The target is deoxyuridine 5'-triphosphate nucleotidohydrolase from Chlamydia trachomatis serovar L2b: MKFFCKLESGSSLPEYATSGASGADVRANINEPIAILPGQRALIPTGISVEIPHGYEIQVRSRSGLASKYGVIVLQSPGTVDADYRGEIRVILANLGEATFIVEPGMRIAQLVVAKVEQVSFVETQEELTATARGTGGFGHTGEC

The starting binder is an antibody Fv: VH: QVQLQESGPGLVKPSETLSLTCTVSGFSVKSYVIHWVRQAPGKGLEWLGVIVSKELIKYNTPFTSRLTISVDTSKNQFSLKLSSVTAADTAVYYCARYEDQTLAHWGQGTLVTVSS VL: EIVLTQSPDFQSVTPKEKVTITCRASQSVSIHLHWYQQKPDQSPKLLIKHATELVSGIPSRFSGSGSGTDFTLTINSLEAEDAATYYCQQGITLSATFGQGTKLEIK

Folding the sequences together gives this model.
Amino acid sequence: MKFFCKLESGSSLPEYATSGASGADVRANINEPIAILPGQRALIPTGISVEIPHGYEIQVRSRSGLASKYGVIVLQSPGTVDADYRGEIRVILANLGEATFIVEPGMRIAQLVVAKVEQVSFVETQEELTATARGTGGFGHTGEC
Amino acid sequence: QVQLQESGPGLVKPSETLSLTCTVSGFSVKSYVIHWVRQAPGKGLEWLGVIVSKELIKYNTPFTSRLTISVDTSKNQFSLKLSSVTAADTAVYYCARYEDQTLAHWGQGTLVTVSS
Amino acid sequence: EIVLTQSPDFQSVTPKEKVTITCRASQSVSIHLHWYQQKPDQSPKLLIKHATELVSGIPSRFSGSGSGTDFTLTINSLEAEDAATYYCQQGITLSATFGQGTKLEIK
Repeated sequence: MKFFCKLESGSSLPEYATSGASGADVRANINEPIAILPGQRALIPTGISVEIPHGYEIQVRSRSGLASKYGVIVLQSPGTVDADYRGEIRVILANLGEATFIVEPGMRIAQLVVAKVEQVSFVETQEELTATARGTGGFGHTGEC
Repeated sequence: QVQLQESGPGLVKPSETLSLTCTVSGFSVKSYVIHWVRQAPGKGLEWLGVIVSKELIKYNTPFTSRLTISVDTSKNQFSLKLSSVTAADTAVYYCARYEDQTLAHWGQGTLVTVSS
Repeated sequence: EIVLTQSPDFQSVTPKEKVTITCRASQSVSIHLHWYQQKPDQSPKLLIKHATELVSGIPSRFSGSGSGTDFTLTINSLEAEDAATYYCQQGITLSATFGQGTKLEIK
């Protein structure tokens, strides 16, 4: 399956690091380093726009290495790129760590995960919902880990 | 391969301005963060400042009135100017590339002597 | 402003001994403390990053420990080539603040 991309100057295609990778790494397309202080966020351009087929989305997810080592995450998690969006994918990075984080040009800042999505009709009912074993139980209803 | 090399006058008279350049190869000056560090003879390392971008430069507090750090992207060079020098400014001056909160790559250093 | 204080300032050591050097920060730097070795007439060389992470190519006799304000560099079996000055550096801010240094000499 092919998703067509447009690349701005200085950008590169998303890359899967291994044949088993769930997400493709995406890089910062910036002209100079950007500092993100603890507790701050920044909007980072990628230079990538994607033609997403109907019935799919692209999720923008954190890289585990940035999260574990620096506390740097994608703020909208996961970010959603809708099938009718043709604009540049931009990544909101948030610094939850204790140290200043530097985003350098070309740094891998997020991963893109392709996923199927369904759109449904939500319909209000005045009748009782069908019974299930779970019922209204949530937040650990089925027991403890 | 990443390389950094400092260059400068070697000898500067008191009250004058010390000017240094850091010439880099193996990376673009726009793409990397550079620190300046000095070491007086027989003394420890003293951090001078960092340039993250043309719009984000931070200096060590004692030097804020005398120190200017800049970048010239057309020449792929970083520059340091220290005004109103005294004998206390005699040191080996280093430029170093920031990597992962550390200074992983250093130039060889250049000695600047302040003497009349 | 973060101040790093190393101890000792100087130590005369015998080969094959275990050597420890400490670095105390004036306020917490979490794990963001790094260690350098500098031999005479050479540029500093990064040994350990993020308190405990040994840099590729550095001998396994070097190790680091600590977090917060108290950190230790250990050389498990000193070799003659380890005679040098050692520095800690904090990375929690953009300022690359260094400790005053610890000089190791061979007896």

The site is mostly loop and strand, with nonpolar Pro33 and Ile102 among the acidic Glu32, Glu98 and Glu104, while a helix supplies Lys69 and Tyr70. Target residues have no prefix. Binder residues carry H: (heavy) or L: (light) and are numbered sequentially along each chain. All structures and binding effects here are predictions, with no experiment behind them. Each variant is compared with the reference, the best design up to that point.

How does H:D100E affect the predicted favourability of binding? It probably goes down, so the starting design remains the reference. H:Asp100 forms a salt bridge with Lys69 and both touches and hydrogen-bonds to Tyr70. The longer glutamate keeps the bridge and the packing but loses the hydrogen bond. New contacts appear around Tyr70 and Glu104, while H:Val52 leaves Ile102 and H:Lys54 loses its backbone bond to Glu32, suggesting that the extra length shifts the fit.

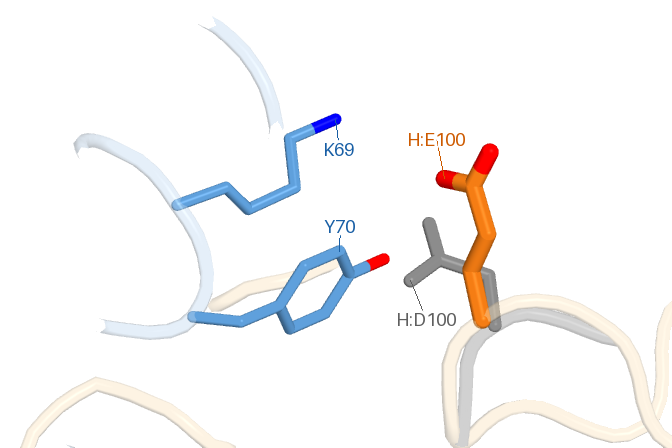
H:D100E beside Lys69 and Tyr70, with the old side chain gray, the new one orange and target residues blue. Dashes in these pictures mark polar contacts in a single prediction; a bond that most other predictions lack is treated as absent in the text.

Is the H:V33A/H:E99H/L:I92K variant expected to bind worse? No, better, and it becomes the reference. H:Glu99 has no steady partner, whereas histidine rests against Glu104 and hydrogen-bonds to it. H:Ala33 gives up most of valine's contact with Pro33. L:Lys92, like isoleucine, lies along Glu98 and Ala99 and bonds backbone to backbone with Thr100. Replacing an acid with a hydrogen-bond donor near Glu104 plausibly helps, though the three swaps cannot be credited separately.

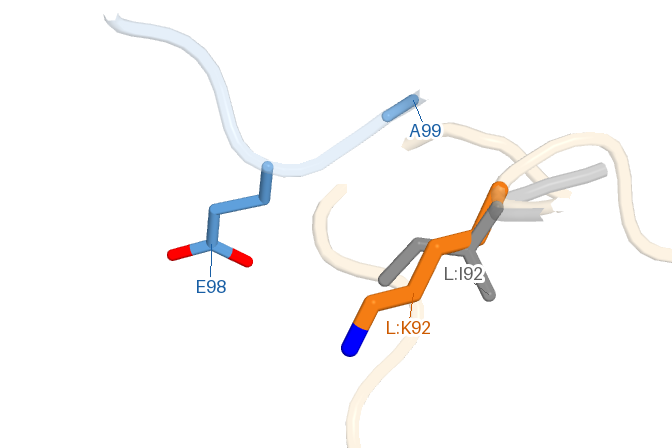
L:I92K next to Glu98 and Ala99.

Does H:Y98N make the modelled binding better? Yes, it improves, and the swap is carried forward. H:Tyr98 sits against Ile102, while asparagine only grazes Ile102 and Glu104. The gains come from its neighbours: H:Gln101 meets Phe101 and hydrogen-bonds to the Ile102 backbone, and H:Asp100 trades its bond to Tyr70 for a backbone bond to Glu104. Removing the bulky ring may let CDR-H3 settle against this strand.

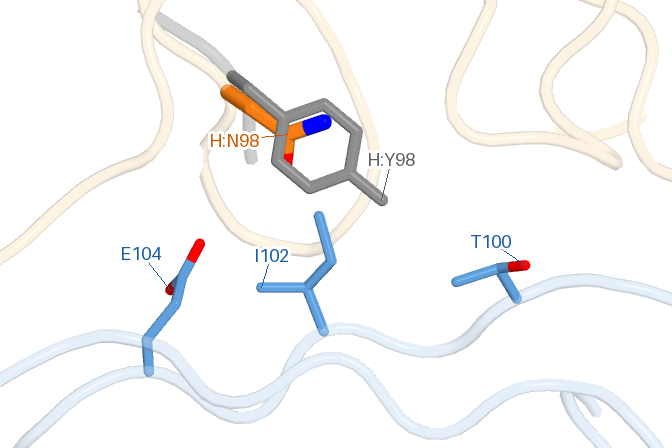
H:Y98N with Thr100, Ile102 and Glu104.

What does H:S31M do to the computed strength of binding? It leaves it about the same, and the reference stands. H:Ser31 in CDR-H1 already touches Pro105. Methionine keeps that contact and also reaches Asn31, but laying a flexible, nonpolar side chain against a polar loop residue seems to add little.

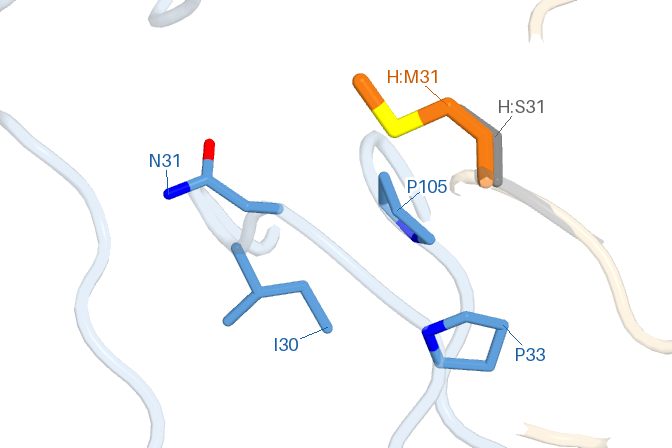
H:S31M near Asn31, Pro33 and Pro105.

Is H:N98L/L:S30G/L:L54S predicted to bind worse? No, about equally, and it is not adopted. H:Leu98 restores packing against Ile102, and L:Gly30 replaces serine's contact with Glu98 by a backbone hydrogen bond. Neither residue at L:54 has a steady target partner. Meanwhile L:His32 loses its packing with Tyr70, L:His50 its hydrogen bond to that residue, and L:Leu94 its contact with Ile102, so gains and losses may cancel.

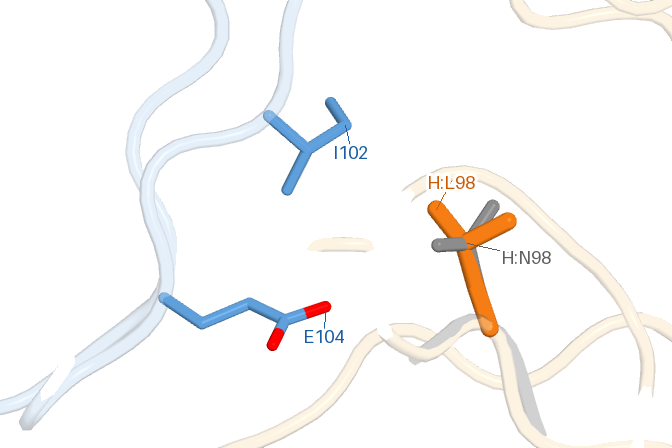
H:N98L beside Ile102 and Glu104.

Does H:K30S/H:Y32A/H:N98L/H:D100E improve predicted binding? Yes, slightly, and all four swaps enter the reference. Leucine again gives Ile102 a nonpolar partner, although L:Leu94 lets go of it. H:Glu100 preserves the backbone bond to Glu104, which may explain why the longer side chain is tolerated now. H:Ala32 gives up tyrosine's contact with Glu104, and H:30 stays at the fringe. Leucine's packing is a plausible contributor, but the previous variant has it too without a net gain.

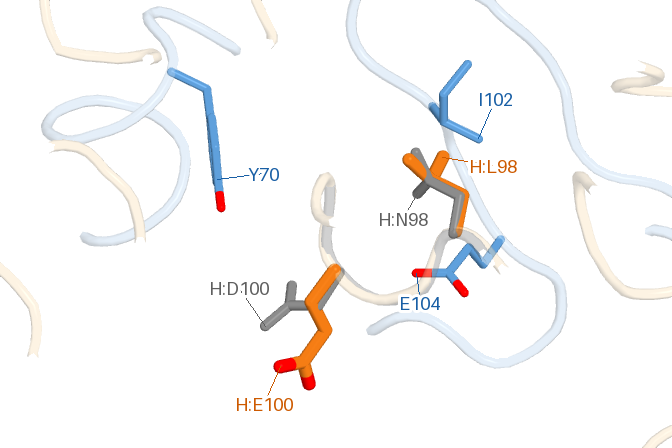
H:D100E and H:N98L with Tyr70, Ile102 and Glu104.

How is the modelled favourability of binding affected by H:S30K/H:S31M/H:L98H/H:H99Y? It goes down, and the swaps are dropped. H:His99 hydrogen-bonds to Glu104, which tyrosine scarcely reaches. H:His98 still meets Ile102 but is more polar than leucine, and H:Gln101 loses its packing there. H:Lys54 also loses its bond to Glu32. Contacts at H:30 and H:31 are unchanged, so the two CDR-H3 swaps are the likelier cause.

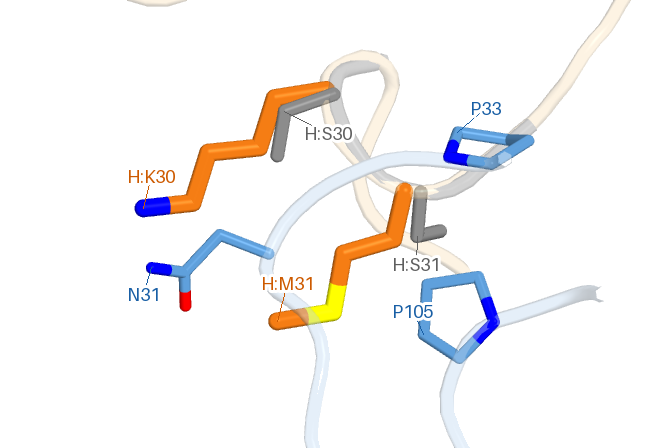
H:S31M and H:S30K near Asn31, Pro33 and Pro105.

Should we expect the H:K54R/H:L56N/H:K58V variant to bind worse? No, the prediction is about equal, and the reference is unchanged. All three swaps lie in CDR-H2. H:54 bonds to Glu32 through its backbone, which arginine offers just as lysine does. H:56 only brushes Ala35 in either form, and H:58 has no lasting contact, so these side chains appear to carry little of the interface.

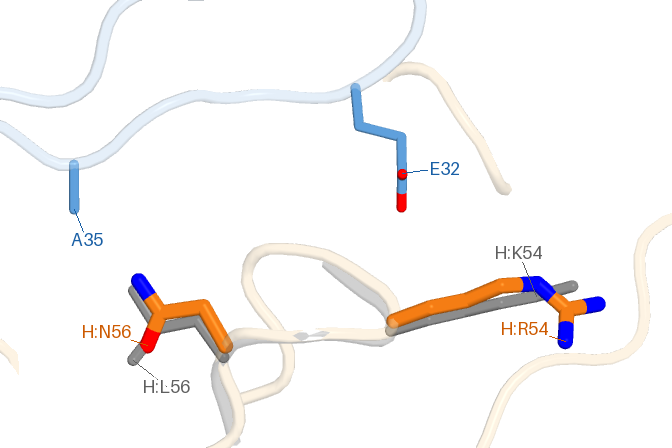
H:K54R and H:L56N beside Glu32 and Ala35.

Does H:S31T/H:A32Y/H:V52I give better computed binding? No, it stays about the same, and the variant is set aside. Threonine touches Pro105 as serine does, and isoleucine takes over valine's contact with Pro33. H:Tyr32 regains Glu104, but the H:Lys54 bond to Glu32 and the L:His32 contact with Tyr70 disappear. Extra bulk here seems merely to exchange some contacts for others.

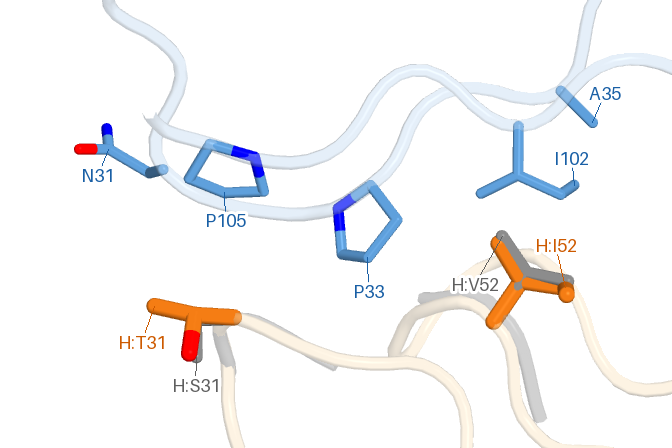
H:S31T and H:V52I with Pro33, Ala35, Ile102 and Pro105.

What happens to predicted affinity with H:V29A/H:S31M/H:K54S? It is essentially unaffected, so the reference holds. H:Ser54 retains the backbone bond to Glu32 and adds a further hydrogen bond to it. H:Met31 stays on Pro105, and H:29 has no steady contact before or after. The added bond brings no evident net benefit, perhaps because it competes with water.

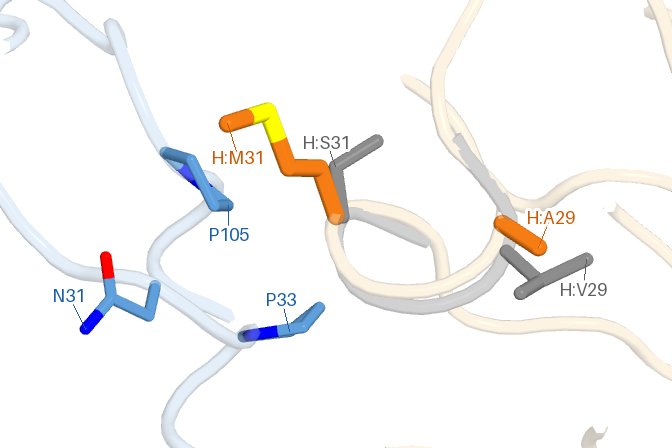
H:S31M and H:V29A with Asn31, Pro33 and Pro105.

Is H:S53N/H:H99F/L:K92W/L:T93Q predicted to bind worse? Yes, far worse, and it is discarded. The variant cannot be placed reliably on the target, so only the old contacts offer clues. H:Ser53 lies against Glu32, H:His99 bonds to Glu104, L:Lys92 pairs with the Thr100 backbone, and L:Thr93 skims Thr100. Phenylalanine cannot make histidine's side-chain hydrogen bond, and tryptophan might crowd the backbone pairing, but neither swap is tested alone.

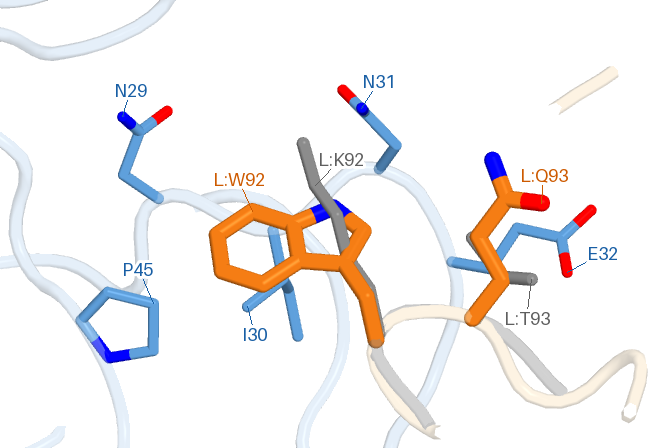
L:K92W and L:T93Q, with the old binder overlaid on the new pose, near Asn29, Asn31, Glu32 and Pro45.

Does H:A32V/H:E100W/L:K92D strengthen modelled binding? No, it is far weaker, and the reference stays. Again there is no trustworthy arrangement to inspect. In the reference, H:Ala32 hardly meets Pro33, H:Glu100 bonds through its backbone to Glu104, and L:Lys92 rests on Glu98 and Ala99. Aspartate beside Glu98 could be repelled, and tryptophan could be too large for the fit of CDR-H3.

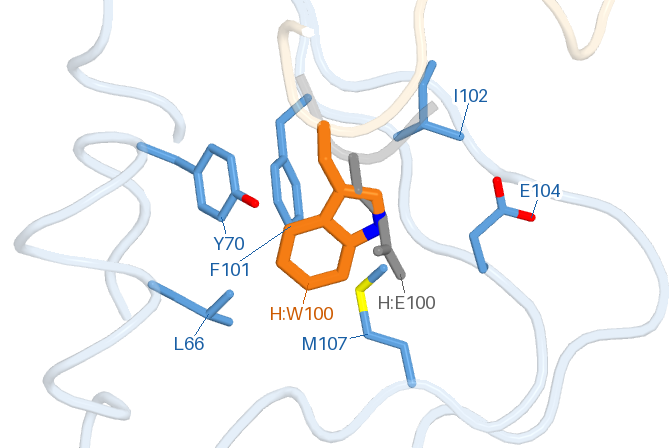
H:E100W, with the old binder overlaid on the new pose, among Tyr70, Phe101, Ile102 and Glu104.

How does the computed favourability of binding respond to H:K54N/H:Q101V/L:L94N? It falls sharply, and none of the swaps is kept. The new contacts are too uncertain to read. H:Gln101 normally touches Tyr70, Phe101 and Ile102 and hydrogen-bonds to the Ile102 backbone, a role that short, nonpolar valine is unlikely to fill. Asparagine may also be a poor substitute for L:Leu94 against Thr100. H:54 is less suspect, since variants with arginine or serine there hold level.

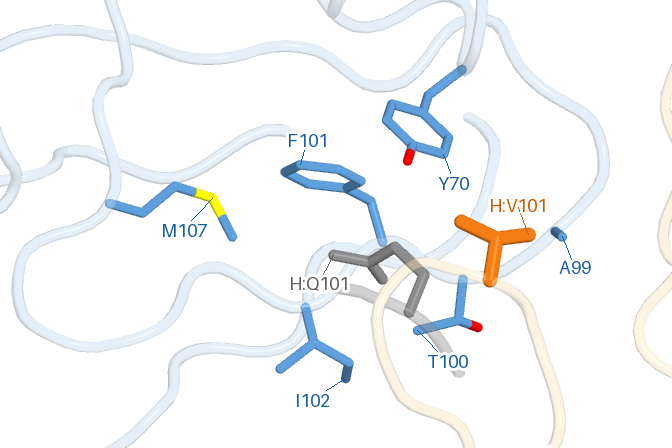
H:Q101V with Tyr70, Thr100, Phe101 and Ile102.

Is the H:I34L/H:L103I/L:S30G variant expected to bind worse? No, slightly better, and it becomes the reference. L:Ser30 only grazes Glu98 at this stage, while glycine makes a backbone hydrogen bond to it, perhaps because it lets CDR-L1 bend more freely. The heavy-chain positions have no steady target contact in either form, though they could act indirectly. Glycine makes the same bond in an earlier variant that is no better overall, so its share is uncertain.

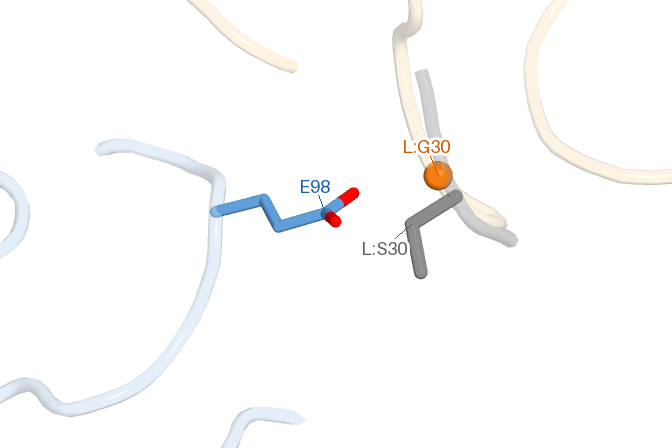
L:S30G beside Glu98.

Does H:S31M/H:A32K/H:K54R/H:L98N raise predicted affinity? No, it stays about the same, and the reference is retained. H:Lys32 gains a salt bridge with Glu104, but H:His99 and H:Glu100 lose their hydrogen bonds to that residue, so the lysine seems to replace existing partners. H:Asn98 loosens the contact with Ile102, H:Met31 stays on Pro105, and H:Arg54 keeps the backbone bond to Glu32 while adding some packing.

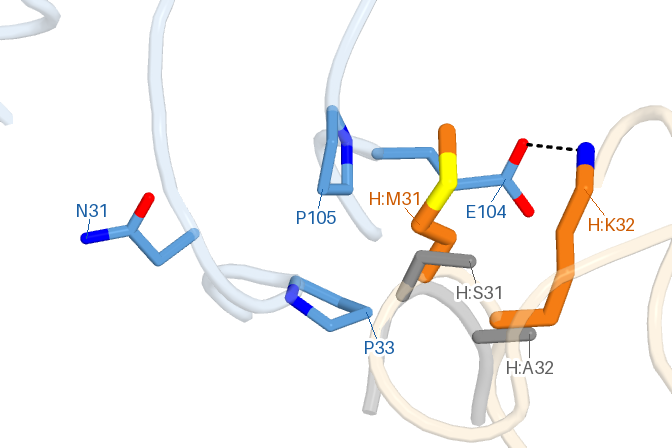
H:S31M and H:A32K near Pro33, Glu104 and Pro105.

The best design overall is the reference reached with H:I34L/H:L103I/L:S30G, and it is predicted to bind far better than the start. In all, it carries H:K30S/H:Y32A/H:V33A/H:I34L/H:Y98L/H:E99H/H:D100E/H:L103I and L:S30G/L:I92K.

Its sequence is: VH: QVQLQESGPGLVKPSETLSLTCTVSGFSVSSAALHWVRQAPGKGLEWLGVIVSKELIKYNTPFTSRLTISVDTSKNQFSLKLSSVTAADTAVYYCARLHEQTIAHWGQGTLVTVSS VL: EIVLTQSPDFQSVTPKEKVTITCRASQSVGIHLHWYQQKPDQSPKLLIKHATELVSGIPSRFSGSGSGTDFTLTINSLEAEDAATYYCQQGKTLSATFGQGTKLEIK

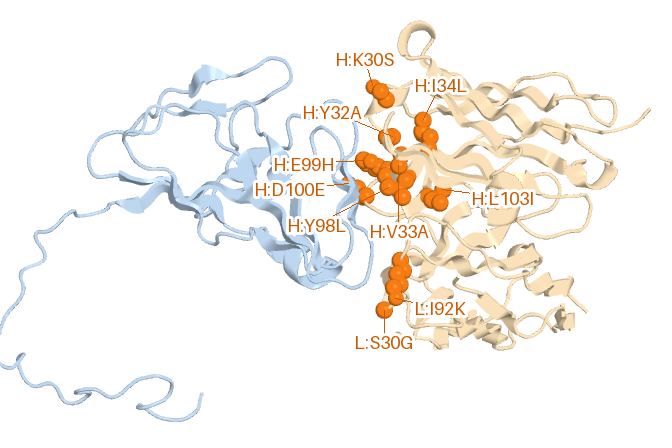
The whole final complex, with the target pale blue, the binder pale orange and side chains that differ from the start as orange spheres.

The predictions favour a binder whose CDR-H3 fits closely along Phe101 to Glu104. That means a side chain smaller than tyrosine at H:98, either leucine or asparagine, with histidine at H:99 and the backbone of H:100 bonding to Glu104, and glutamine at H:101 reaching the Ile102 backbone. On the light chain, the favoured design uses backbone bonds from L:Gly30 to Glu98 and from L:Lys92 to Thr100, packing from L:His32, L:His50 and L:Leu94, and a salt bridge from L:Glu53 to Lys69. Positions H:31, H:32 and H:54 accept varied side chains with little net change. The features to avoid, with the caution that each appears only alongside other swaps, are phenylalanine or tyrosine at H:99, tryptophan at H:100 or L:92, an acid at L:92, and the loss of H:Gln101 or L:Leu94.